# Designing a nanobody against Integrator complex subunit 15

The nanobody covers a largely helical surface of Drosophila melanogaster Integrator complex subunit 15 (IntS15), where a hydrophobic patch lies beside charged side chains and a loop. Every structure and outcome here is a computational prediction, unconfirmed by experiment.

Target: MSMSIDSNKLLLRKGDMKLDNYPTCAVEALTRLETLIASRNKQNMVMQIISEFIFLERTPKDGDVRKSQALPISQMNLFQEFQLIIALIEYFSRPGRDATRNAIFLSLFGSHLTPQRSKLLSRLISTAVSGSVAPLLSSAGTWMQQVGCKTPLSLEVAQNIVSDFISYSRKTPEQLKQLPMVGPHFAANFMVAVADLYLNEQRSPTLNPPPDALLDTITEWMMENPTLCQASQQPLVLPAGAIAMPFTTPLAGLLRWVVLAPLVSNRSAYSNLHLSLLRALQQLVSSGESTALPSQDLMQIVKSLQSYCARLAESKTDPQADAAYQKCMERFAQAVQIALSSNCITNQIQLLCLLESLPPHKLMKIVIEAHKK

Starting binder: EVQLVESGGGLVQAGGSLRLFCAASGFTFSDYAMAWLRQAPGKRREWVALISEGGSTYYAKSVKDRFTISRDNAKNTVSLQMNSLKPEDTAIYFCAKDFMDYFRKLDYWGQGTQVTVSS

Predicted structure:
Amino acid sequence: MSMSIDSNKLLLRKGDMKLDNYPTCAVEALTRLETLIASRNKQNMVMQIISEFIFLERTPKDGDVRKSQALPISQMNLFQEFQLIIALIEYFSRPGRDATRNAIFLSLFGSHLTPQRSKLLSRLISTAVSGSVAPLLSSAGTWMQQVGCKTPLSLEVAQNIVSDFISYSRKTPEQLKQLPMVGPHFAANFMVAVADLYLNEQRSPTLNPPPDALLDTITEWMMENPTLCQASQQPLVLPAGAIAMPFTTPLAGLLRWVVLAPLVSNRSAYSNLHLSLLRALQQLVSSGESTALPSQDLMQIVKSLQSYCARLAESKTDPQADAAYQKCMERFAQAVQIALSSNCITNQIQLLCLLESLPPHKLMKIVIEAHKK
Amino acid sequence: EVQLVESGGGLVQAGGSLRLFCAASGFTFSDYAMAWLRQAPGKRREWVALISEGGSTYYAKSVKDRFTISRDNAKNTVSLQMNSLKPEDTAIYFCAKDFMDYFRKLDYWGQGTQVTVSS
């Protein structure tokens, strides 16, 4: 039997970590990082502890083909990955917003990730959604805002949530429906990311609509949570010296969905989403802050409409007679009018010039004329 | 719709054996790891066994060498052969798709299958 003094516990409290005691070494590493993460001159040690004791990585050996370009090599088996996810859920489930824990989350998942770390991050976040783990989702929201909602890693996380909760079910799970209440910052940042994945010619040359259940879920979120789009950009709970990221909301990406949808779909959910987006734009005036619709994002909508009109010209179809184009322009004009009245558009002169390049639409022409004078 | 239906539980004497079954539907079964979990009265749900997409198996220390997880991708089933059962194995056993279901609330889980081991 173990005698009354546990020397391994004493060694672990002094920061002596042992690799062969997984997941205990990962749990002790997380505790050790709490004291190290605040020190700017300890970042190399933090990264080494994370790599060696949390993710069980080694540096490439001399036999490797491109040693200087190689990422650390994972030595985790499936069971150790499972044990790590459990340990991370438990660590990040503690209540409260904690700058130290947010900094640890960013150190674990912030920069260039190995494929194994990317897989673990996606599984961790999906597990937190499934378990309604609000403190972890708060840290994940901070993470997504800090690394950027449209980066490849953030898009991968968003894609995996769609896969885990939408693609294999006819009905949206209650945990995903509750996400705006449980983790509003993460839900808003997820919307920025997932809006970028669909109806976006920069991601796919074919305008691919979102899955029906995802569209229905996002529409319901927007209808039931009028201020949700504002939650995507909050002051971050991070250590002193952190720089606030530029303000970004899901409005531009979701507007692209509703404006371009008539080209590929007749789902009525887009009309409800459009109405909710118009209400969200109107609310930005009353909040008194910030441009939520970068003109660059709106110009991408113009380019997609130009491309569609070019195809109409090849088939000798007049855009003014095309019902889909007219519906796209009606929705776009309504949104642009509200956004201009709400000071929600950056670089509006450039946008107005591009809008004039599109085949005429009655409401859009009125909107352009009203704001050029 | 994802469905996981557990069966095969019952009352057995210590040292005995049971085989649990889980029928899965509503997803591409061969693409996912599968797991068995259990919850004893008054205790937190604990992980029991895991089988990867490729058939690699992993076990909690308390059940290693006594339990065997297996899968049949043609029938969309996962099984748990439980040998040398002990009273501490008494619990409701649940099948899970991946470990993502580990933290789901109890009202999400089905009824599971009760295993009771008498001394």
């Amino acid at each position: 039997m173990s005698m009354s003094i546990d020397s391994n516990k004493l060694l672990l409290r002094k920061g002596d970590m042992k690799l062969d005691n997984y997941p205990t070494c990962a749990v002790e590493a997380l505790t050790r990082l709490e004291t190290l993460i605040a020190s700017r001159n300890k970042q190399n040690m933090v990264m080494q502890i994370i790599s060696e004791f949390i993710f069980l990585e080694r540096t490439p050996k001399d036999g490797d083909v491109r040693k200087s370009q190689a990422l650390p090599i994972s030595q985790m088996n499936l069971f150790q990955e499972f044990q790590l996810i459990i340990a991370l859920i438990e660590y990040f489930s503690r209540p409260g917003r904690d700058a130290t824990r947010n900094a640890i989350f960013l150190s674990l998942f912030g920069s260039h990730l190995t494929p194994q770390r990317s897989k673990l991050l996606s599984r961790l976040i999906s597990t937190a959604v499934s378990g309604s783990v609000a403190p972890l989702l708060s840290s994940a929201g901070t993470w997504m805002q800090q690394v950027g909602c449209k980066t490849p890693l953030s898009l991968e996380v968003a894609q995996n949530i769609v896969s885990d909760f939408i693609s294999y079910s006819r009905k949206t799970p209650e945990q995903l429906k509750q996400l705006p209440m449980v983790g509003p910052h993460f839900a808003a940042n997820f919307m920025v990311a997932v809006a970028d994945l669909y109806l976006n010619e920069q991601r796919s040359p074919t305008l691919n609509p979102p899955p029906d259940a995802l569209l229905d879920t996002i529409t319901e979120w927007m209808m039931e949570n009028p201020t949700l789009c504002q939650a995507s950009q909050q002051p971050l709970v991070l250590p002193a010296g952190a720089i606030a990221m530029p303000f970004t909301t899901p409005l531009a990406g979701l507007l692209r969905w509703v404006v371009l949808a008539p080209l590929v779909s007749n789902r009525s959910a887009y009309s409800n989403l459009h109405l909710s987006l118009l209400r969200a734009l109107q609310q930005l005036v009353s909040s008194g802050e910030s441009t939520a619709l970068p003109s660059q994002d709106l110009m991408q909508i113009v380019k997609s409409l130009q491309s569609y009109c070019a195809r109409l010209a090849e088939s000798k179809t007049d855009p003014q007679a095309d019902a889909a184009y007219q519906k796209c322009m009606e929705r776009f004009a309504q949104a642009v009018q509200i956004a201009l009245s709400s000071n929600c558009i950056t670089n509006q002169i450039q946008l107005l010039c591009l809008l004039e390049s599109l085949p005429p639409h009655k409401l859009m022409k009125i909107v352009i004329e009203a704001h050029k004078k | 719709e994802v469905q996981l239906v557990e069966s095969g539980g019952g009352l057995v004497q210590a040292g005995g054996s049971l085989r649990l079954f889980c029928a899965a539907s509503g997803f591409t079964f061969s693409d996912y790891a599968m797991a068995w979990l259990r919850q004893a009265p008054g205790k937190r749900r604990e992980w029991v066994a895991l089988i990867s997409e490729g058939g690699s198996t992993y076990y909690a220390k308390s059940v290693k060498d006594r339990f065997t997880i297996s899968r049949d991708n043609a029938k969309n089933t996962v099984s748990l052969q439980m040998n040398s059962l002990k009273p501490e194995d008494t619990a409701i056993y649940f099948c899970a798709k991946d470990f993502m279901d580990y933290f789901r609330k109890l009202d999400y889980w089905g009824q599971g299958t009760q295993v009771t081991v008498s001394s």

Numbering is sequential along each chain and follows no antibody scheme. Initially, binder Trp47, Leu50 and Tyr58 cover target Leu78, Phe79 and Phe82. In the binder's third binding loop, CDR3, Asp98 forms a salt bridge with target Arg123. Each variant is made from the parent, the best binder so far.

1. Binder Ser56, in CDR2, has no stable target contact. What does mutating serine 56 to histidine do to binding? It probably impairs predicted binding, so the parent stays. The variant cannot be placed reliably on the target, which leaves the cause unclear.

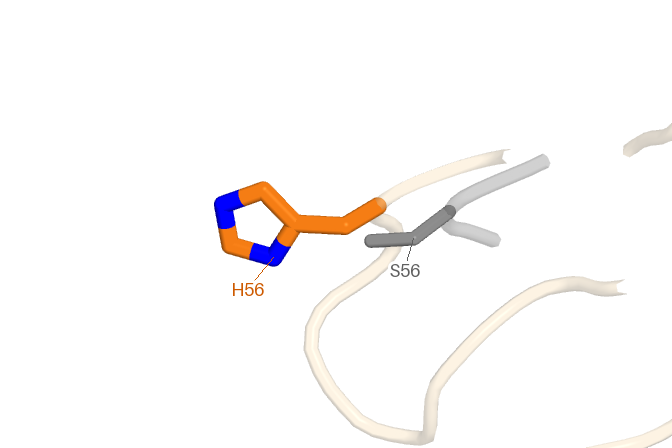
Serine 56 to histidine is shown with the old side chain gray and the new one orange; target residues, blue in close-ups, are too distant to appear here. Dashes in these pictures mark polar contacts in a single prediction; the text goes by what most predictions agree on, which may be fewer bonds.

2. In CDR3, Phe99 rests against target Phe82, Ile85 and Arg123, while Lys105 has no lasting partner. How is binding affected by phenylalanine 99 to tyrosine with lysine 105 to tryptophan? Very positively, the prediction says, and this variant becomes the parent. Binder Tyr99 retains the old contacts, adds target Leu78 and Glu81, and hydrogen-bonds to Glu81 and Arg123. Binder Trp105 lies against target Phe165, Pro173 and Gln175. The pose shifts, and binder Arg104 gains a salt bridge with target Asp164. Tyrosine plausibly suits a hydrophobic site with a charged rim, though the gain cannot be assigned to either mutation alone.

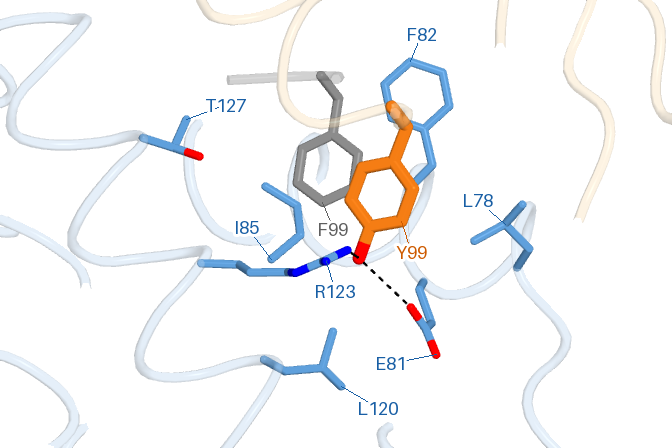
Phenylalanine 99 to tyrosine is shown among target Leu78, Glu81, Phe82, Ile85 and Arg123.

3. Binder Trp105 touches target Phe165, Pro173 and Gln175, whereas Tyr108, also in CDR3, has no steady contact. Is the variant with tryptophan 105 to leucine and tyrosine 108 to serine worse at binding than the parent? Probably yes, as modelled, and it is dropped. Neither new residue engages the target, so lost tryptophan packing may contribute.

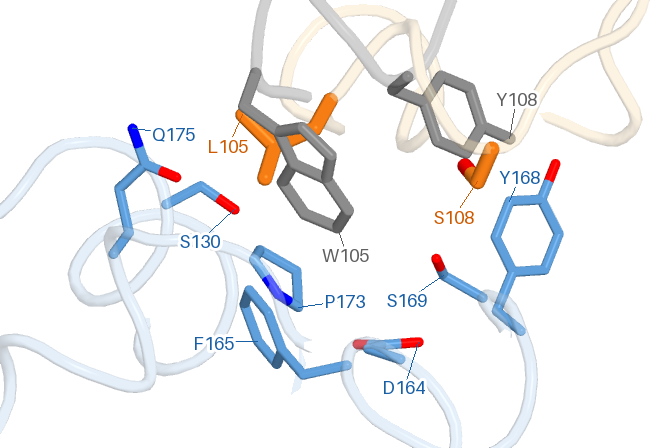
Tryptophan 105 to leucine and tyrosine 108 to serine appear with target Phe165, Tyr168, Pro173 and Gln175.

4. Neither Asp31, in CDR1, nor binder Ser56 holds a target contact. What do aspartate 31 to serine and serine 56 to histidine do to binding? They leave predicted binding about unchanged, and the parent stays. Both replacements also lack stable contacts, which may explain the indifference.

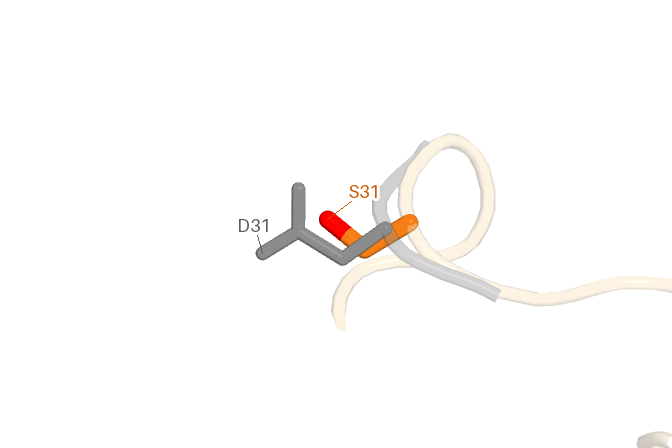
Aspartate 31 to serine is shown with no target residue in range.

5. Binder Ser52, in CDR2, grazes target Leu78, while binder Asp31 has no regular partner. How is binding affected by aspartate 31 to serine with serine 52 to aspartate? Negatively, in the prediction, so neither is kept. Binder Ser31 remains unengaged, and Asp52 still only grazes the target. Elsewhere, binder Ala33 loses target Leu78 and binder Trp105 loses target Phe165 and Pro173. These losses may outweigh new hydrogen bonds from binder Asp107 to target Ser169 and Arg170.

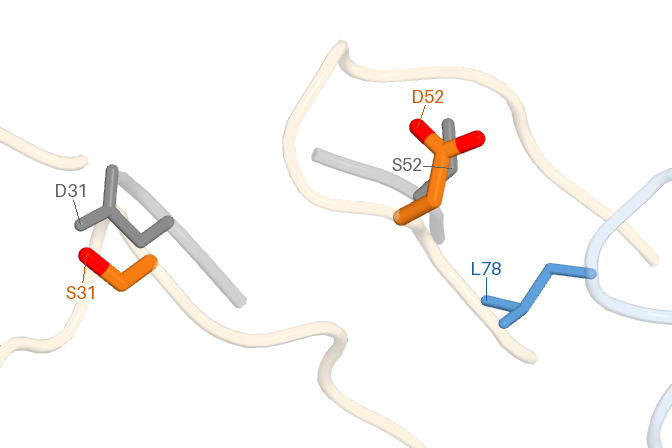
Serine 52 to aspartate and aspartate 31 to serine appear with target Leu78.

6. Binder Asp31 and Tyr32 both lack steady contacts. Is the variant with aspartate 31 to serine and tyrosine 32 to asparagine worse at binding than the parent? No, it is predicted to be slightly better, and both mutations carry forward. Neither new CDR1 residue settles against the target, so contacts do not explain the gain.

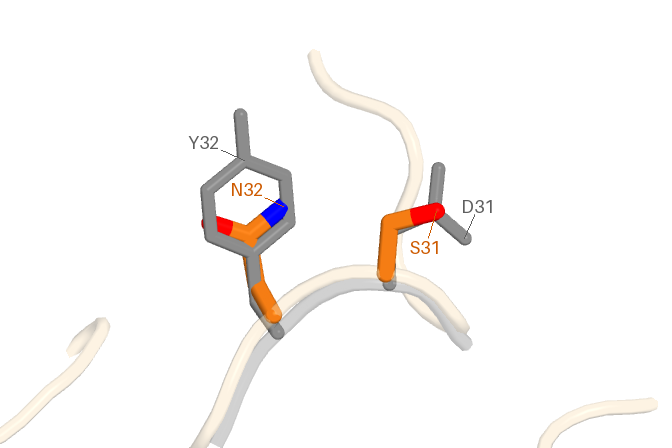
Tyrosine 32 to asparagine and aspartate 31 to serine are shown with no target residue nearby.

7. Binder Trp105 meets target Phe165, Pro173 and Gln175, while binder Asn32 and Tyr108 are unengaged. What do asparagine 32 to tyrosine, tryptophan 105 to tyrosine and tyrosine 108 to serine do to binding? They probably impair modelled binding, and the parent stays. Binder Tyr32 reaches target Tyr168 in a shifted pose, but binder Tyr105 and Ser108 find no stable partners. Binder Tyr99 also loses packing against target Glu81, as does binder Phe103 against target Ile85, suggesting a less snug CDR3.

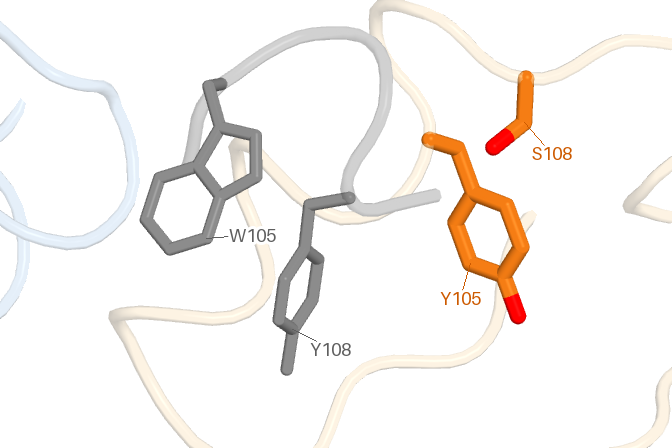
Tryptophan 105 to tyrosine and tyrosine 108 to serine are shown with the old binder laid onto the new pose and no target residue in range.

8. Binder Ser31, Asn32 and Tyr108 make no lasting contacts. How is binding affected by serine 31 to aspartate, asparagine 32 to tyrosine and tyrosine 108 to serine? Predicted binding suffers slightly, so the variant is dropped. The new residues are equally unengaged. Binder Asp101 gains a hydrogen bond to target Tyr168, but binder Trp105 loses its packing, so the cost may be indirect.

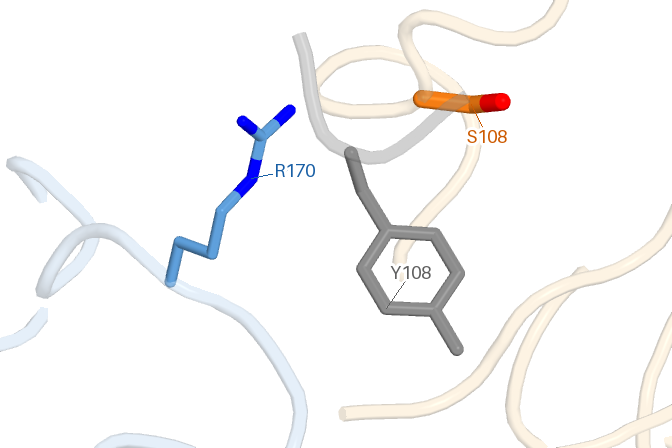
Tyrosine 108 to serine appears with target Arg170.

9. Binder Ser56 has no steady partner, while Trp105 in CDR3 rests on target Phe165, Pro173 and Gln175. Is the variant with serine 56 to tyrosine and tryptophan 105 to serine worse at binding than the parent? No, it is computed to be slightly better and becomes the parent. Binder Tyr56 makes no stable contact, and binder Ser105 merely brushes target Gln175. However, hydrogen bonds appear from binder Val2 and Asp101 to target Tyr168, and from binder Arg104 to the backbone of target Asp164. These may compensate for the missing tryptophan, though neither mutation is tested alone.

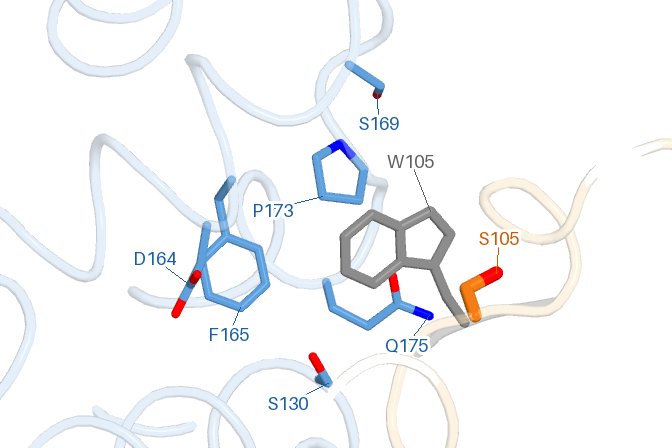
Tryptophan 105 to serine is shown beside target Asp164, Phe165, Pro173 and Gln175.

10. In CDR3, Asp101 hydrogen-bonds to target Tyr168. Binder Arg104 leans on that same tyrosine and holds target Asp164 by a salt bridge and a backbone hydrogen bond. What do aspartate 101 to isoleucine and arginine 104 to isoleucine do to binding? They greatly impair predicted binding and are discarded. Binder Ile101 has no steady contact, and binder Ile104 only packs against target Asp164. Binder Glu1 and Val2 also lose their bonds to target Arg170 and Tyr168, respectively. Isoleucine's side chain offers neither charge nor hydrogen bonding, so the pair likely dismantles a polar network.

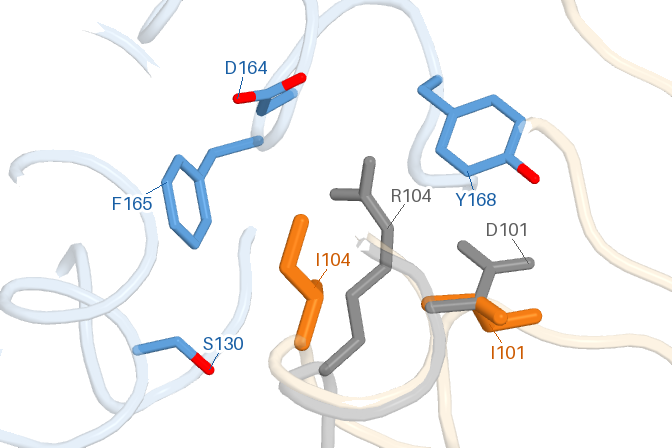
Arginine 104 to isoleucine and aspartate 101 to isoleucine appear with target Ser130, Asp164, Phe165 and Tyr168.

11. Binder Leu50, in CDR2, covers target Leu78 and Phe79. Binder Tyr99 sits against target Leu78 and Phe82 while bonding to Glu81 and Arg123, and binder Asp101 bonds to target Tyr168. How is binding affected by mutating leucine 50, tyrosine 99 and aspartate 101 each to methionine? Very negatively, as modelled, so the parent stays. Binder Met50 touches target Leu78 and Phe82, binder Met99 touches target Glu81 and Phe82, and binder Met101 skims target Tyr168. Flexible, nonpolar methionine presumably cannot replace the lost ring and hydrogen bonds, although each mutation's share is unknown.

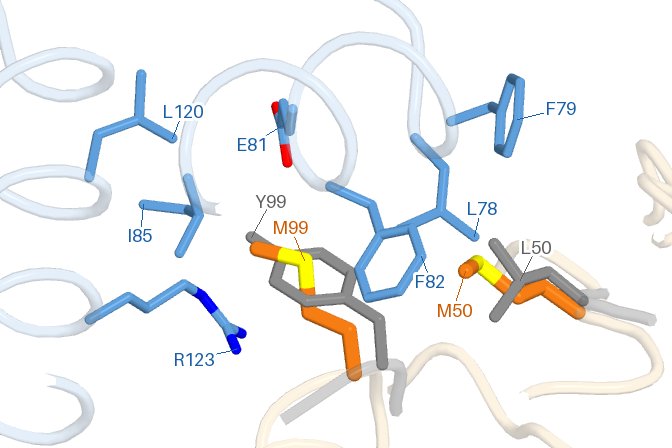
Tyrosine 99 to methionine and leucine 50 to methionine are shown among target Leu78, Phe79, Glu81, Phe82 and Arg123.

12. Binder Ser105 brushes target Gln175, and in this parent binder Tyr108 lies against target Tyr168, Ser169 and Pro173. Is the variant with serine 105 to lysine and tyrosine 108 to serine worse at binding? Yes, slightly, in the prediction, and it is dropped. Binder Lys105 only skims target Ser130 and Gln175, and binder Ser108 hardly reaches target Ser169. Binder Val2 and Arg104 lose their hydrogen bonds to the target backbone, which may account for the decline.

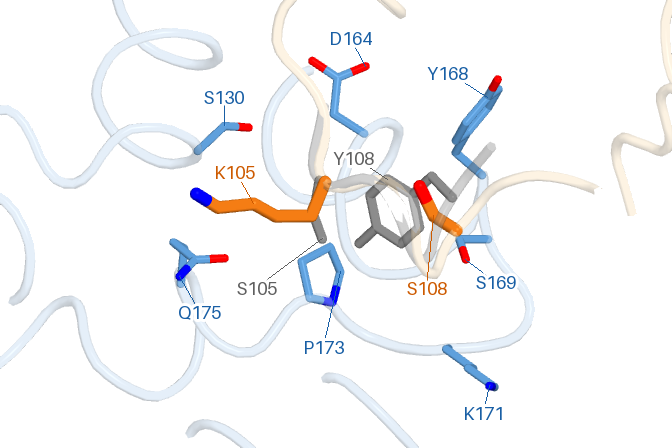
Tyrosine 108 to serine and serine 105 to lysine appear with target Ser130, Tyr168, Ser169, Pro173 and Gln175.

13. Binder Tyr56 is unengaged, binder Ser105 grazes target Gln175, and binder Tyr108 covers target Tyr168, Ser169 and Pro173. What do tyrosine 56 to histidine, serine 105 to tryptophan and tyrosine 108 to serine do to binding? They leave computed binding essentially unchanged, so the parent stays. Binder His56 finds no partner and binder Ser108 just brushes target Ser169, but binder Trp105 packs against target Gln175, perhaps offsetting the lost tyrosine contacts.

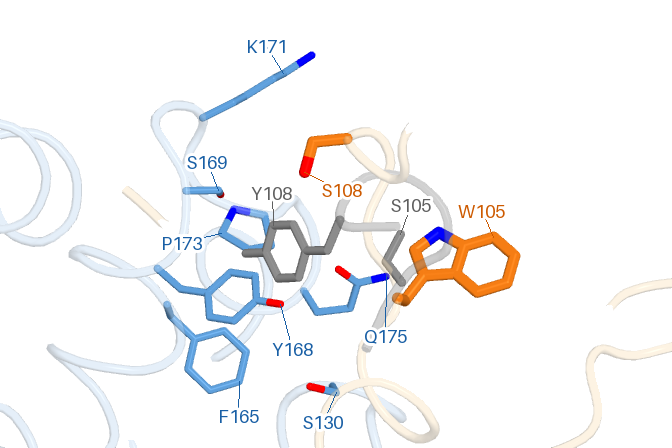
Tyrosine 108 to serine and serine 105 to tryptophan are shown with target Phe165, Tyr168, Ser169, Pro173 and Gln175.

14. Binder Ser52 grazes target Leu78, and binder Tyr108 again rests on target Tyr168, Ser169 and Pro173. How is binding affected by serine 52 to aspartate with tyrosine 108 to serine? Hardly at all, the prediction says, and the parent stays. Binder Asp52 now packs against target Leu78, while binder Ser108 has no stable contact. The effects may cancel, or both may be small.

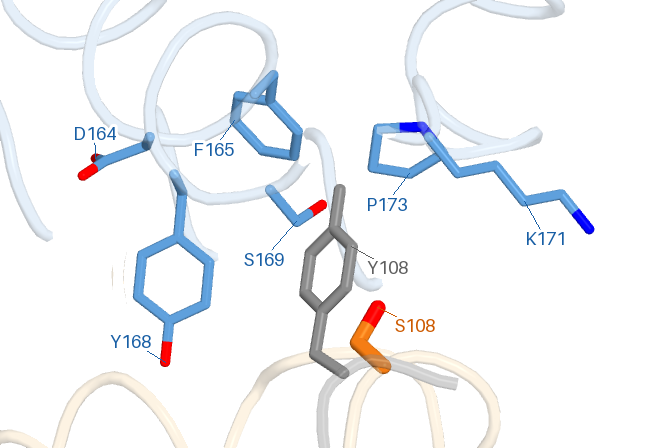
Tyrosine 108 to serine appears beside target Tyr168, Ser169 and Pro173.

The best design overall is variant 9, which has a confidently modelled interface and is predicted to bind far better than the start. It carries aspartate 31 to serine, tyrosine 32 to asparagine, serine 56 to tyrosine, phenylalanine 99 to tyrosine and lysine 105 to serine.

Final binder: EVQLVESGGGLVQAGGSLRLFCAASGFTFSSNAMAWLRQAPGKRREWVALISEGGYTYYAKSVKDRFTISRDNAKNTVSLQMNSLKPEDTAIYFCAKDYMDYFRSLDYWGQGTQVTVSS

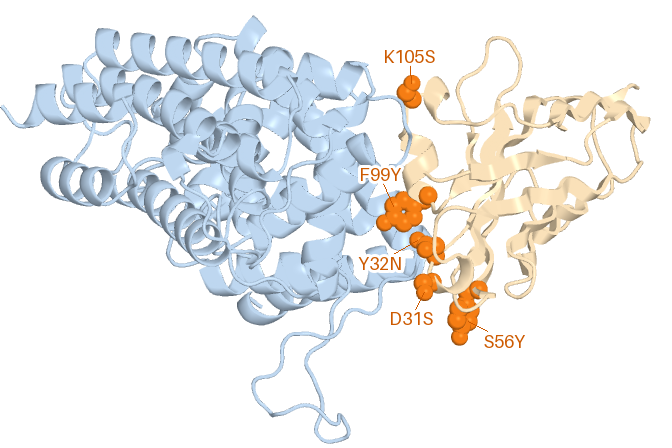
The final complex is shown with the target pale blue, the binder pale orange and the side chains that differ from the start as orange spheres.

The predictions favor a binder that pairs hydrophobic cover with polar bonds. Binder Trp47, Leu50, Tyr58, Tyr102 and Phe103 supply aromatic or aliphatic surfaces for target Leu78, Phe79, Phe82, Ile85 and Ile86. At binder position 99, the favored designs have tyrosine, whose ring packs while it hydrogen-bonds to target Glu81 and Arg123, beside the salt bridge from binder Asp98. They also keep a hydrogen-bonding aspartate at 101 for target Tyr168 and a positive arginine at 104 for target Asp164.

Binder positions 31, 32 and 56 offer little direct contact, position 105 can be small, and Tyr108 appears to help modestly at most. Above all, the predictions argue against trading the polar groups at binder positions 99, 101 and 104 for purely hydrophobic side chains, although that evidence comes from combined mutations.